# Tuning a minibinder against a DUF1214 protein

The target is a DUF1214 domain-containing protein from Pseudomonadota. Its binding site combines a strand available for backbone pairing, a hydrophobic pocket, and neighbouring helices and loops.

Target sequence: MQSDDNKTFTFTYEDRIDLINRAAEYFWCTYMPKALSDTPATQYLMCLADNNGKLLEAGQLYKLTIPAKMPVKQFWALTVYNRDTMSFIYSESGRTTLSSYDLDKMAKNPDGSITLYVGPTAPPSKENNWIPTSGKRPLPAMRFYGPTDELNHKTFKLADFERA

Starting 71-residue minibinder: GWIMFPVPDGVSEEDVMEFMRLIALLAEKYEDNEETFEEVIRRAFEIIAQGGDEEAFREALELMRRALESQ

Predicted starting complex, target first:
């Protein structure tokens, strides 16, 4: 079913991603104002593309800067799923998630922010800041537990993933 | 870029990811029939919008599962 060059049959995966993106926008534009809380207990952000608008790739190392102050009353968590299956990525370490509860183990930037890495191998000295992709196309999801007004009203903007 | 996915309170992470998986499977099933895909997804979102809770979310999942099983 898959083609060797991806051009003939990538529309299935790209169409699925595009349809997922359209479904989310339809849901947001059509249903959010009436059906769901103005102050949700948890807010999800999903990432399909890097800071250049390119879909995240399986063999690429990405980095994400998390500011010292995140718009949460409780905690945030970054989980990386398999984009092709929408399920966990299985790795030898078992790490699928890094959260604000892991901050004391992470390397920190001089300004108090942190850099998280998503990719096939950890950068040197950054193993505690890294979620392995094990050769899969990543679908990162950032969860905000107890999101604050900055997130709910979109005055906070999370940085994009960048190629590392 | 990041896309915000609003979810009713009480819905588990596992059910959120199942919702995403069902959308992807339905997109594949109806790749040559976008009208049917959009109708199924529209009905699922209408159920969620009407109930606004985890029970409505579960009903939408079941509707999508049944659509996957249909001819």
């Amino acid at each position: 079913m898959q083609s060797d060059d991806n051009k003939t049959f990538t529309f299935t995966y790209e169409d699925r991603i595009d349809l997922i993106n359209r479904a989310a926008e339809y849901f947001w534009c059509t249903y959010m104002p009436k059906a769901l809380s103005d102050t949700p207990a948890t807010q999800y952000l999903m990432c399909l593309a890097d800071n250049n608008g390119k879909l995240l790739e399986a063999g690429q190392l990405y980095k994400l800067t998390i500011p010292a102050k995140m718009p949460v009353k409780q905690f945030w968590a970054l989980t990386v799923y398999n984009r092709d299956t929408m399920s966990f990525i299985y790795s030898e370490s078992g790490r699928t998630t890094l959260s604000s509860y892991d901050l004391d183990k992470m390397a920190k930037n001089p300004d108090g922010s942190i850099t998280l890495y998503v990719g096939p191998t950890a950068p040197p000295s950054k193993e505690n800041n890294w979620i392995p992709t094990s050769g899969k196309r990543p679908l990162p999801a950032m969860r905000f537990y107890g999101p604050t007004d900055e997130l709910n009203h979109k005055t906070f903007k999370l940085a994009d993933f960048e190629r590392a | 870029g990041w896309i915000m996915f609003p979810v009713p309170d009480g819905v588990s992470e596992e059910d959120v990811m199942e919702f995403m998986r069902l959308i992807a499977l339905l997109a594949e099933k109806y790749e040559d029939n976008e009208e049917t895909f959009e109708e199924v997804i529209r009905r699922a979102f209408e159920i969620i919008a009407q109930g606004g809770d985890e029970e409505a979310f579960r009903e939408a999942l079941e509707l999508m599962r049944r659509a996957l099983e249909s001819q």

Initially, the binder's strand pairs with target Tyr44 and Met46, binder Trp2 occupies the pocket, and binder helices 1 and 2 rest alongside. All structures, and all judgements that a change raises, lowers or preserves binding, are computed rather than measured. Changes are always in the binder, and each variant is compared with its parent, the best design so far.

## p.Glu46Tyr

Binder Glu46, in helix 2, only grazes target Tyr31. What does an aromatic ring do here?

Result: The variant ranks worse and is dropped. Tyr46 does settle against target Tyr31, so the contacts leave the decline unexplained.

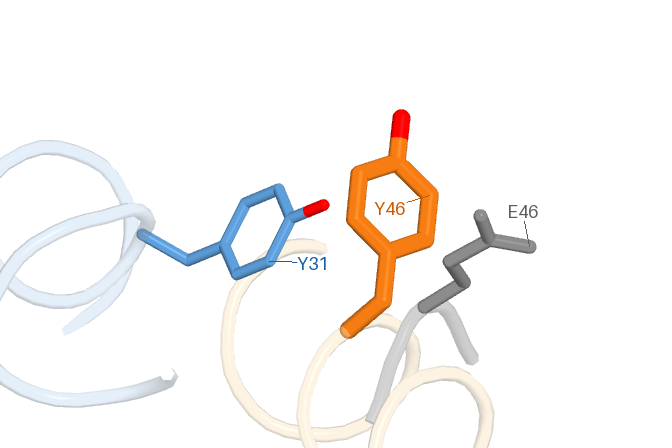
Close-up of p.Glu46Tyr near target Tyr31, with the old side chain gray, the new one orange and target residues blue. In every panel, a dashed line is a polar contact in that particular model; some don't hold up in repeat predictions, and the text doesn't count them.

## p.Met4Ile + p.Val7Tyr + p.Ala24Gln + p.Ala49Leu

On the binder's strand, Met4 meets target Gln43, Leu45, Leu151 and Lys154, and Val7 meets target Tyr44. In its helices, Ala24 skims target Ile20 and Ala49 touches target Tyr31. How does this mostly bulkier set fare?

Result: Predicted affinity is lower, and the parent stays. The complex cannot be modelled reliably, so no particular change can be blamed.

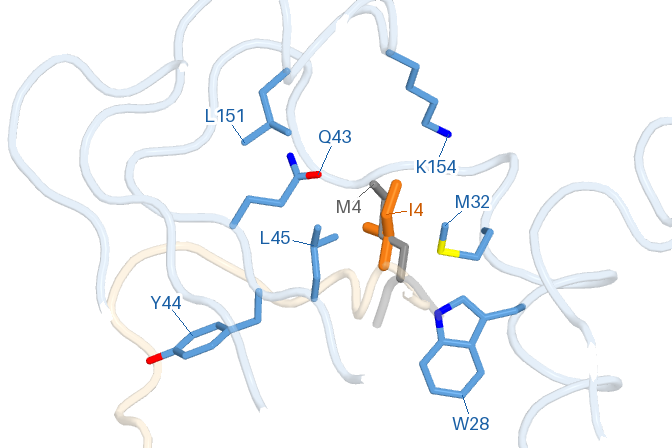
The p.Met4Ile site with target Gln43, Leu45, Leu151 and Lys154.

## p.Glu13Val + p.Ala27Ile

In helix 1, Glu13 hydrogen-bonds to target Tyr81 and forms a salt bridge with target Arg143, while Ala27 touches target Leu19. What follows from branched hydrophobic replacements?

Result: The pair is predicted to impair binding and is discarded. Ile27 adds contact with target Arg16 and Ile20, but valine cannot make glutamate's polar bonds, which may outweigh that gain.

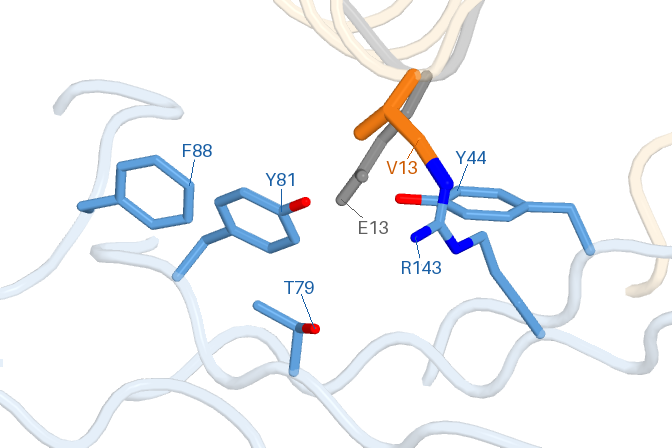
Target Tyr81 and Arg143 around p.Glu13Val.

## p.Phe45Leu

Phe45, in helix 2, lies against target Ala23, Phe27 and Tyr31. Does its ring matter?

Result: The ranking is about level, so the parent stays. Leu45 retains only target Phe27, suggesting that a smaller hydrophobic group suffices.

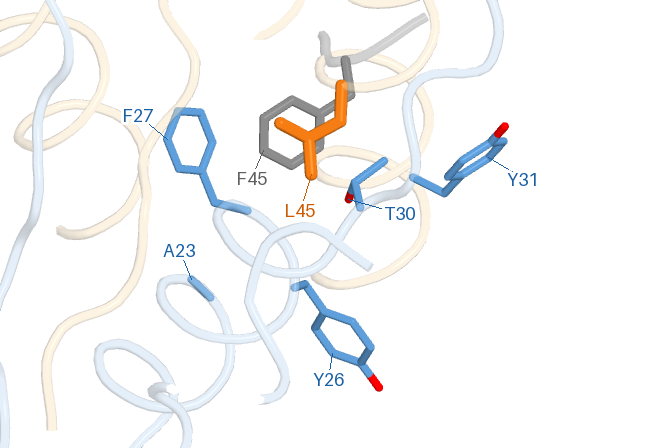
View of p.Phe45Leu beside target Ala23, Phe27 and Tyr31.

## p.Ala24Leu

Ala24, in helix 1, scarcely reaches target Ile20. How does a longer side chain fare?

Result: It ranks better and becomes the parent. Leu24 nestles among target Phe9, Ile20, Leu48 and Met86, probably filling hydrophobic space that alanine leaves empty in this pose.

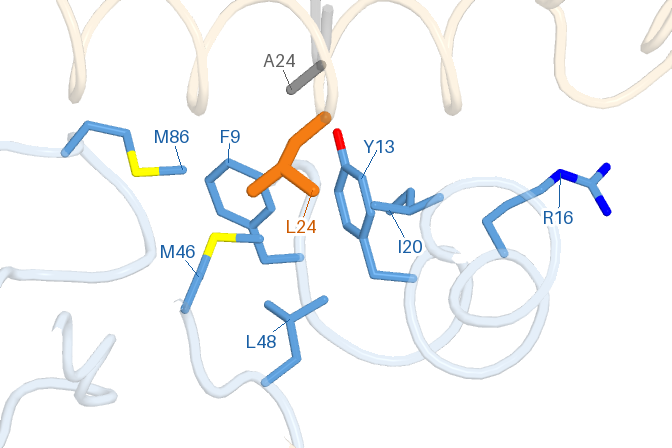
The p.Ala24Leu site with target Phe9, Ile20, Leu48 and Met86.

## p.Arg21Lys + p.Glu28Leu

In helix 1, Arg21 leans on target Met86, and Glu28 has no lasting target partner. What happens when both change?

Result: The pair is predicted to weaken binding and is dropped. Lys21 keeps target Met86, Leu28 finds no partner, and binder Leu24 loses target Phe9. The cause is unclear.

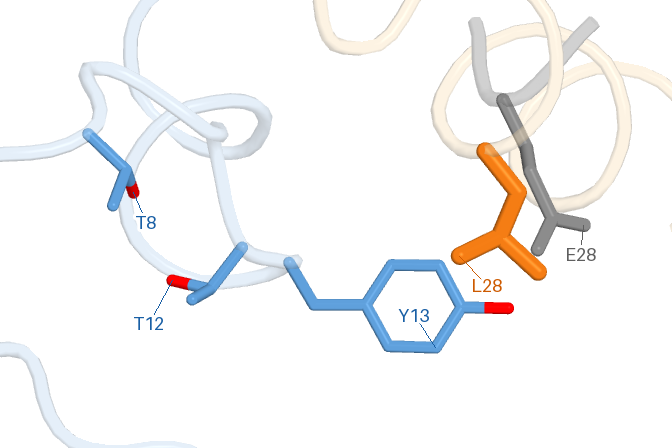
View of p.Glu28Leu with target Thr8, Thr12 and Tyr13.

## p.Gly1Ser

The binder's N-terminal Gly1 hydrogen-bonds through its backbone to target Ala49 and Asp160. Does adding a small side chain matter?

Result: Predicted affinity is essentially unchanged, and the parent stays. Serine makes the same bonds, which need no side chain.

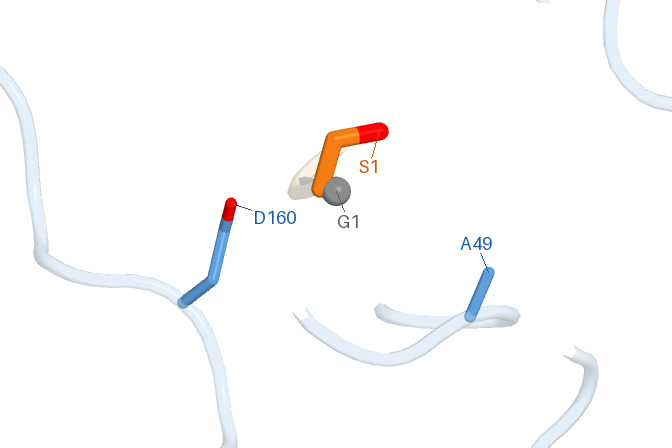
Target Ala49 and Asp160 beside p.Gly1Ser.

## p.Gly1Ser + p.Met4Gly

Binder Gly1 bonds to target Ala49 and Asp160, while strand residue Met4 now contacts target Trp28, Leu45, Leu151 and Lys154. What if the serine comes with removal of that side chain?

Result: The variant is predicted to improve binding, and both changes carry forward. The backbones of binder Gly4 and Trp2 hydrogen-bond to target Asn21, and binder Ser1 and Ile3 reach target Ile17. Since serine alone is neutral, glycine seems decisive, perhaps by letting the target helix approach the strand.

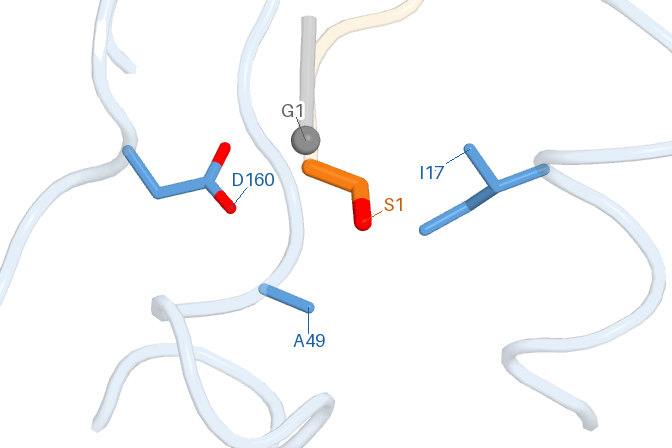
Close-up of p.Gly1Ser with target Ile17, Ala49 and Asp160.

## p.Ile3Leu + p.Pro8Asp

On the binder's strand, Ile3 contacts target Ile17, Ile20, Met46 and Leu48, and Pro8 brushes target Pro40 and Ala41. How do an isomer and an acid fare?

Result: The variant ranks far worse and is rejected. Leu3 keeps the backbone bond to target Met46 but packs against only target Ile20, and Asp8 has no stable partner. Losing isoleucine's strand-favoring branch or proline's rigidity could be responsible.

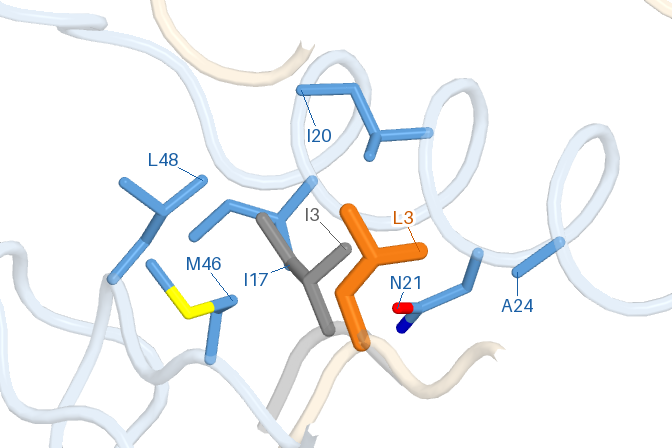
The p.Ile3Leu site with target Ile17, Ile20, Met46 and Leu48.

## p.Gly4Tyr + p.Arg21Lys

Strand residue Gly4 bonds to target Asn21, and Arg21 in helix 1 touches target Met86. What do a large ring and a different base bring?

Result: Predicted affinity is lower, so the parent stays. Tyr4 reaches target Leu45, Leu151 and Lys154, and Lys21 keeps target Met86, but the bonds to target Asn21 vanish. Bulk at position 4 may obstruct them, though lysine could also contribute to the decline.

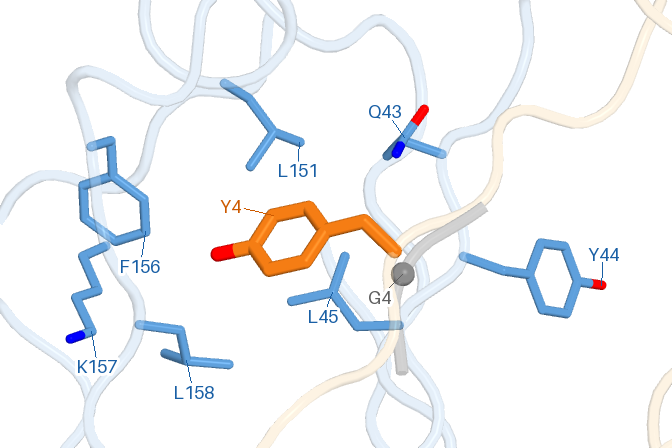
View of p.Gly4Tyr among target Gln43, Leu45 and Leu151.

## p.Glu13Asp + p.Arg21Glu + p.Glu28Pro + p.Asp32Asn

In helix 1, Glu13 contacts target Tyr81 and Phe88, Arg21 touches target Met86, and Glu28 lacks a target partner. Binder loop residue Asp32 grazes target Arg16. What does replacing them all do?

Result: It ranks about the same and is not adopted. Asp13 loses its partners, Glu21 keeps target Met86, Pro28 meets target Phe9, and Asn32 stays peripheral. Gains and losses may cancel.

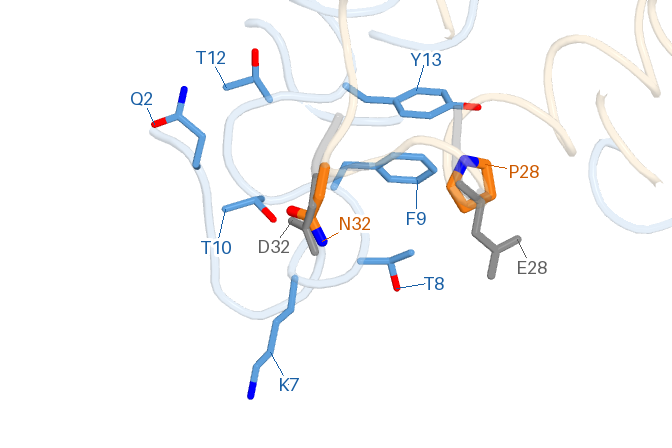
Close-up of p.Glu28Pro + p.Asp32Asn with target Phe9, Thr10 and Tyr13.

## p.Glu38Arg

Glu38, in helix 2, forms a salt bridge with target Arg22. What does reversing its charge do?

Result: Predicted affinity hardly moves, and the parent stays. Arg38 merely skims target Tyr26, so the lost bridge appears dispensable.

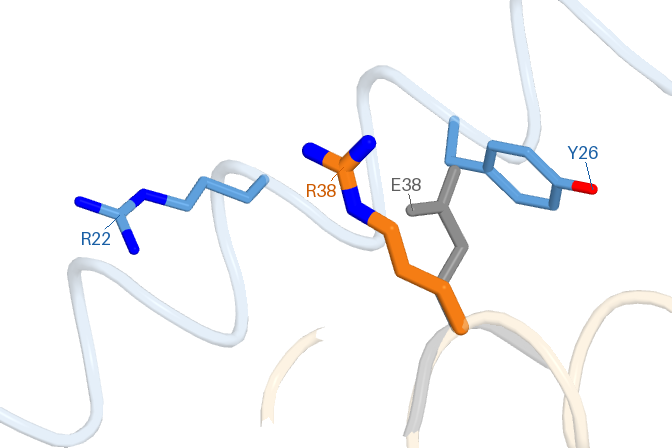
Target Arg22 and Tyr26 near p.Glu38Arg, with the old binder overlaid on the new pose.

## p.Val16Arg + p.Glu31Asp

Val16, in helix 1, rests on target Tyr44. Binder loop residue Glu31 touches target Thr12 and bonds through its backbone to target Arg16. How do a long base and a shorter acid fare?

Result: They are predicted to weaken binding greatly and are dropped. Binder Arg16 still meets target Tyr44, while Asp31 touches target Arg16 without the hydrogen bond. That loss, or placing charge in a hydrophobic contact, may be costly.

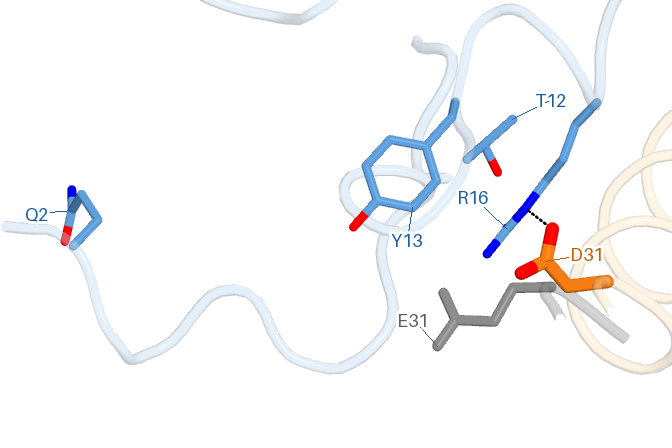
The p.Glu31Asp site with target Thr12, Tyr13 and Arg16.

## p.Gly4Phe + p.Phe5Thr + p.Glu38Trp + p.Glu46Arg

On the binder's strand, Gly4 bonds to target Asn21 and Phe5 covers target Tyr44 and Met46. In helix 2, Glu38 pairs with target Arg22 and Glu46 touches target Phe27. What comes of redistributing aromatic rings?

Result: Predicted affinity is far lower, and the parent stays. Phe4 and Trp38 find packing partners, including target Leu45 and Tyr26 respectively, but Thr5 keeps only backbone pairing and Arg46 loses contact. Losing the Phe5 ring and the bonds to target Asn21 plausibly contributes.

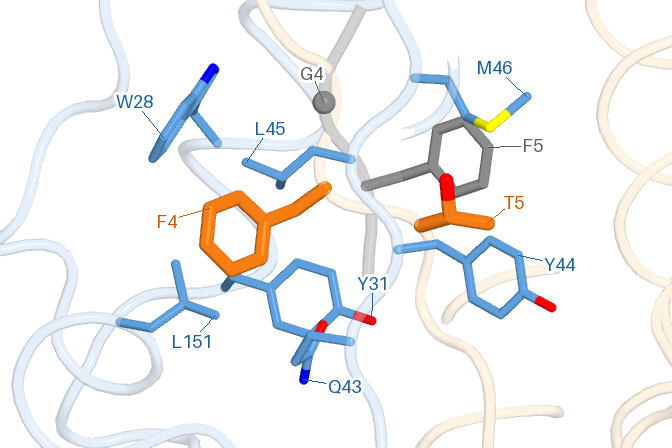
View of p.Gly4Phe + p.Phe5Thr with target Trp28, Tyr44, Leu45 and Met46.

## p.Pro6Ser + p.Leu24Ser + p.Phe45Leu + p.Ser70Ala

Binder strand residue Pro6 touches target Trp28. In the helices, Leu24 meets target Leu48, and Phe45 meets target Ile20, Ala23, Ala24 and Phe27. Ser70, in the binder's tail, has no stable target contact. How do smaller residues fare?

Result: The variant ranks worse and is discarded. The binder shifts, with Ser6 bonding to target Gln43, Leu45 lying near target Phe27 and Tyr31, and Ser24 and Ala70 largely unengaged. Lost packing at positions 6 and 24 may be poorly compensated.

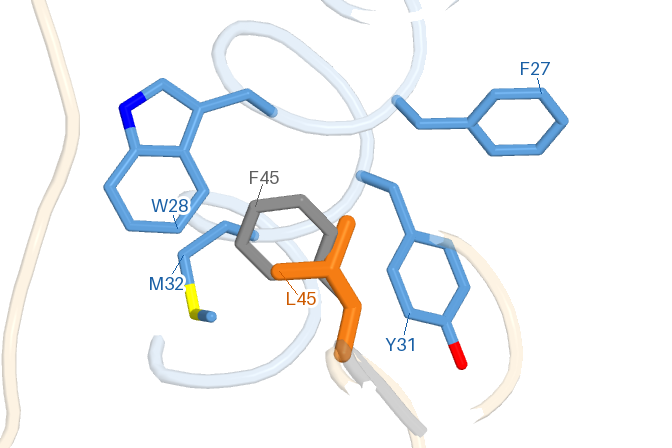
Target Phe27, Trp28, Tyr31 and Met32 around p.Phe45Leu, with the old binder overlaid on the new pose.

## p.Leu24Ser + p.Glu34Arg + p.Glu38Arg + p.Phe45Leu

Binder Leu24 and Phe45 have the contacts just described. In helix 2, Glu34 touches target Leu19 near the like-charged target Asp15, and Glu38 pairs with target Arg22. What happens when trimming accompanies charge reversal?

Result: The combination is predicted to strengthen binding and becomes the parent. In a shifted pose, Ser24 hydrogen-bonds to target Arg83, Arg34 bonds to the backbone of target Arg16, and binder Arg38 and Leu45 lie on target Phe27. Binder Glu28 gains a salt bridge with target Arg137. Relieved repulsion and new polar bonds may explain the gain, but no single change earns the credit.

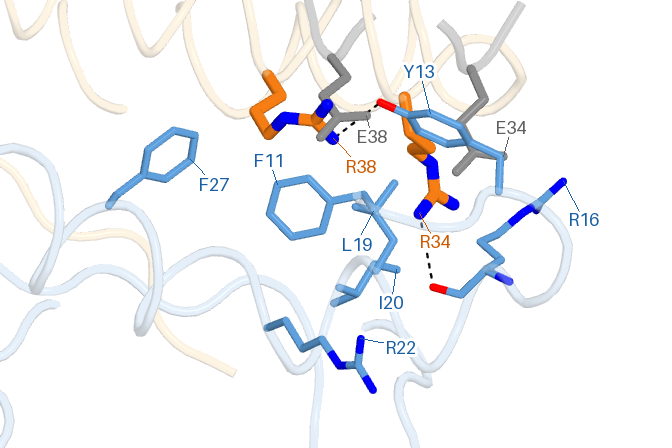
Close-up of p.Glu34Arg + p.Glu38Arg with target Arg16, Leu19, Arg22 and Phe27.

## p.Ile3Met + p.Pro6Lys + p.Ser24Leu + p.Glu46Tyr

Binder strand residues Ile3 and Pro6 touch target Phe27 and Leu36 respectively. In the helices, Ser24 bonds to target Arg83, and binder Glu46 has no target partner. How does leucine's return fare in this company?

Result: The variant ranks far worse and is rejected. The binder moves, with Met3 meeting target Phe9, Lys6 reaching target Leu36, Ala41 and Gln43, and binder Tyr46 unengaged. Leu24 trades the hydrogen bond for target Met86, while binder Met20 and Ile23 leave target Met46, suggesting a poorly seated helix 1.

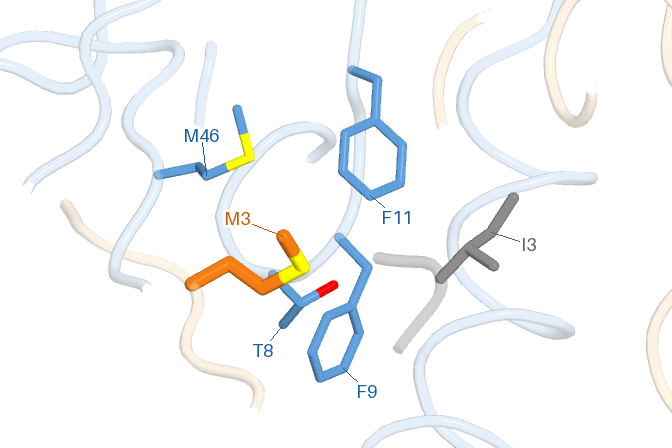
Target Phe9 and Met46 near p.Ile3Met, with the old binder overlaid on the new pose.

## p.Glu35Pro

Glu35, early in helix 2, makes no lasting target contact. What does proline do here?

Result: The ranking is similar, and the parent stays. The pose shifts, but Pro35 also remains off the interface. Proline is often tolerated near the start of a helix, which may apply here.

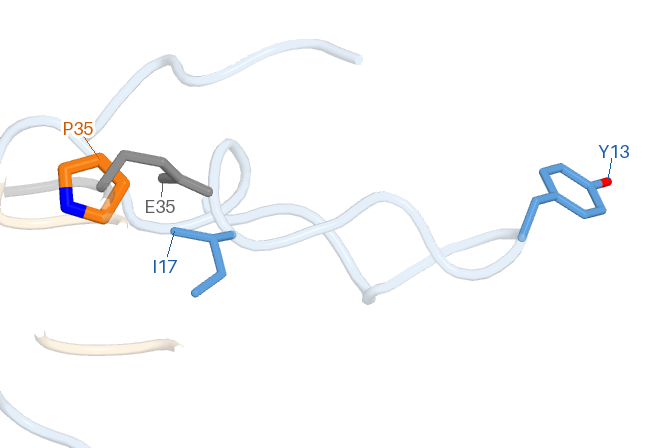
View of p.Glu35Pro with target Tyr13 and Ile17.

## What this target wants

The best design carries p.Gly1Ser + p.Met4Gly + p.Ala24Ser + p.Glu34Arg + p.Glu38Arg + p.Phe45Leu. It ranks far better than the start, and its interface is modelled with confidence.

Final sequence: SWIGFPVPDGVSEEDVMEFMRLISLLAEKYEDNRETFREVIRRALEIIAQGGDEEAFREALELMRRALESQ

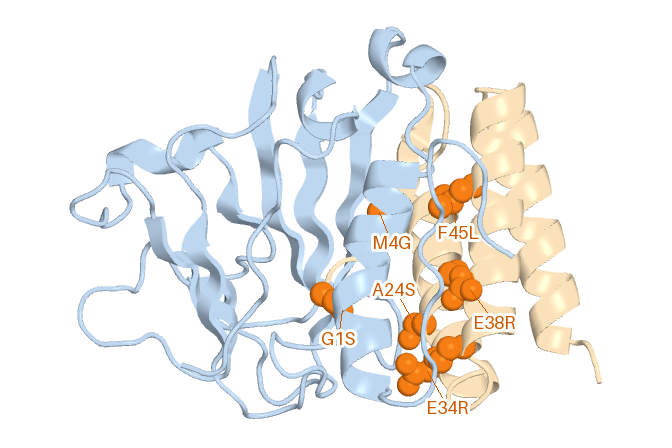
The final complex, with the target pale blue, the binder pale orange and side chains that differ from the start as orange spheres.

The predictions favor a binder strand paired with target Thr42 to Met46, with Trp2, never varied here, in the pocket lined by target Leu45, Leu64, Met142, Leu158 and Phe161. The preferred strand has branched Ile3, tiny Gly4 and aromatic Phe5.

On helix 1, the favored design sets hydrophobic Val16, Met17, Met20 and Ile23 against target Tyr44, Met46, Tyr81 and Met86. Position 24 depends on context: leucine suits the earlier pose, whereas in the final one binder Ser24 and Glu28 make polar bonds to the patch formed by target Arg83 and Arg137. Helix 2 supplies Arg34 to the target backbone, and Arg38, Ile41 and Leu45 to cover target Phe27.

The predictions disfavor variants that replace binder Ile3 or Phe5, restore bulk at position 4, or put charge at position 16, although each of these lessons comes from combined changes. Extra packing alone does not guarantee higher predicted affinity.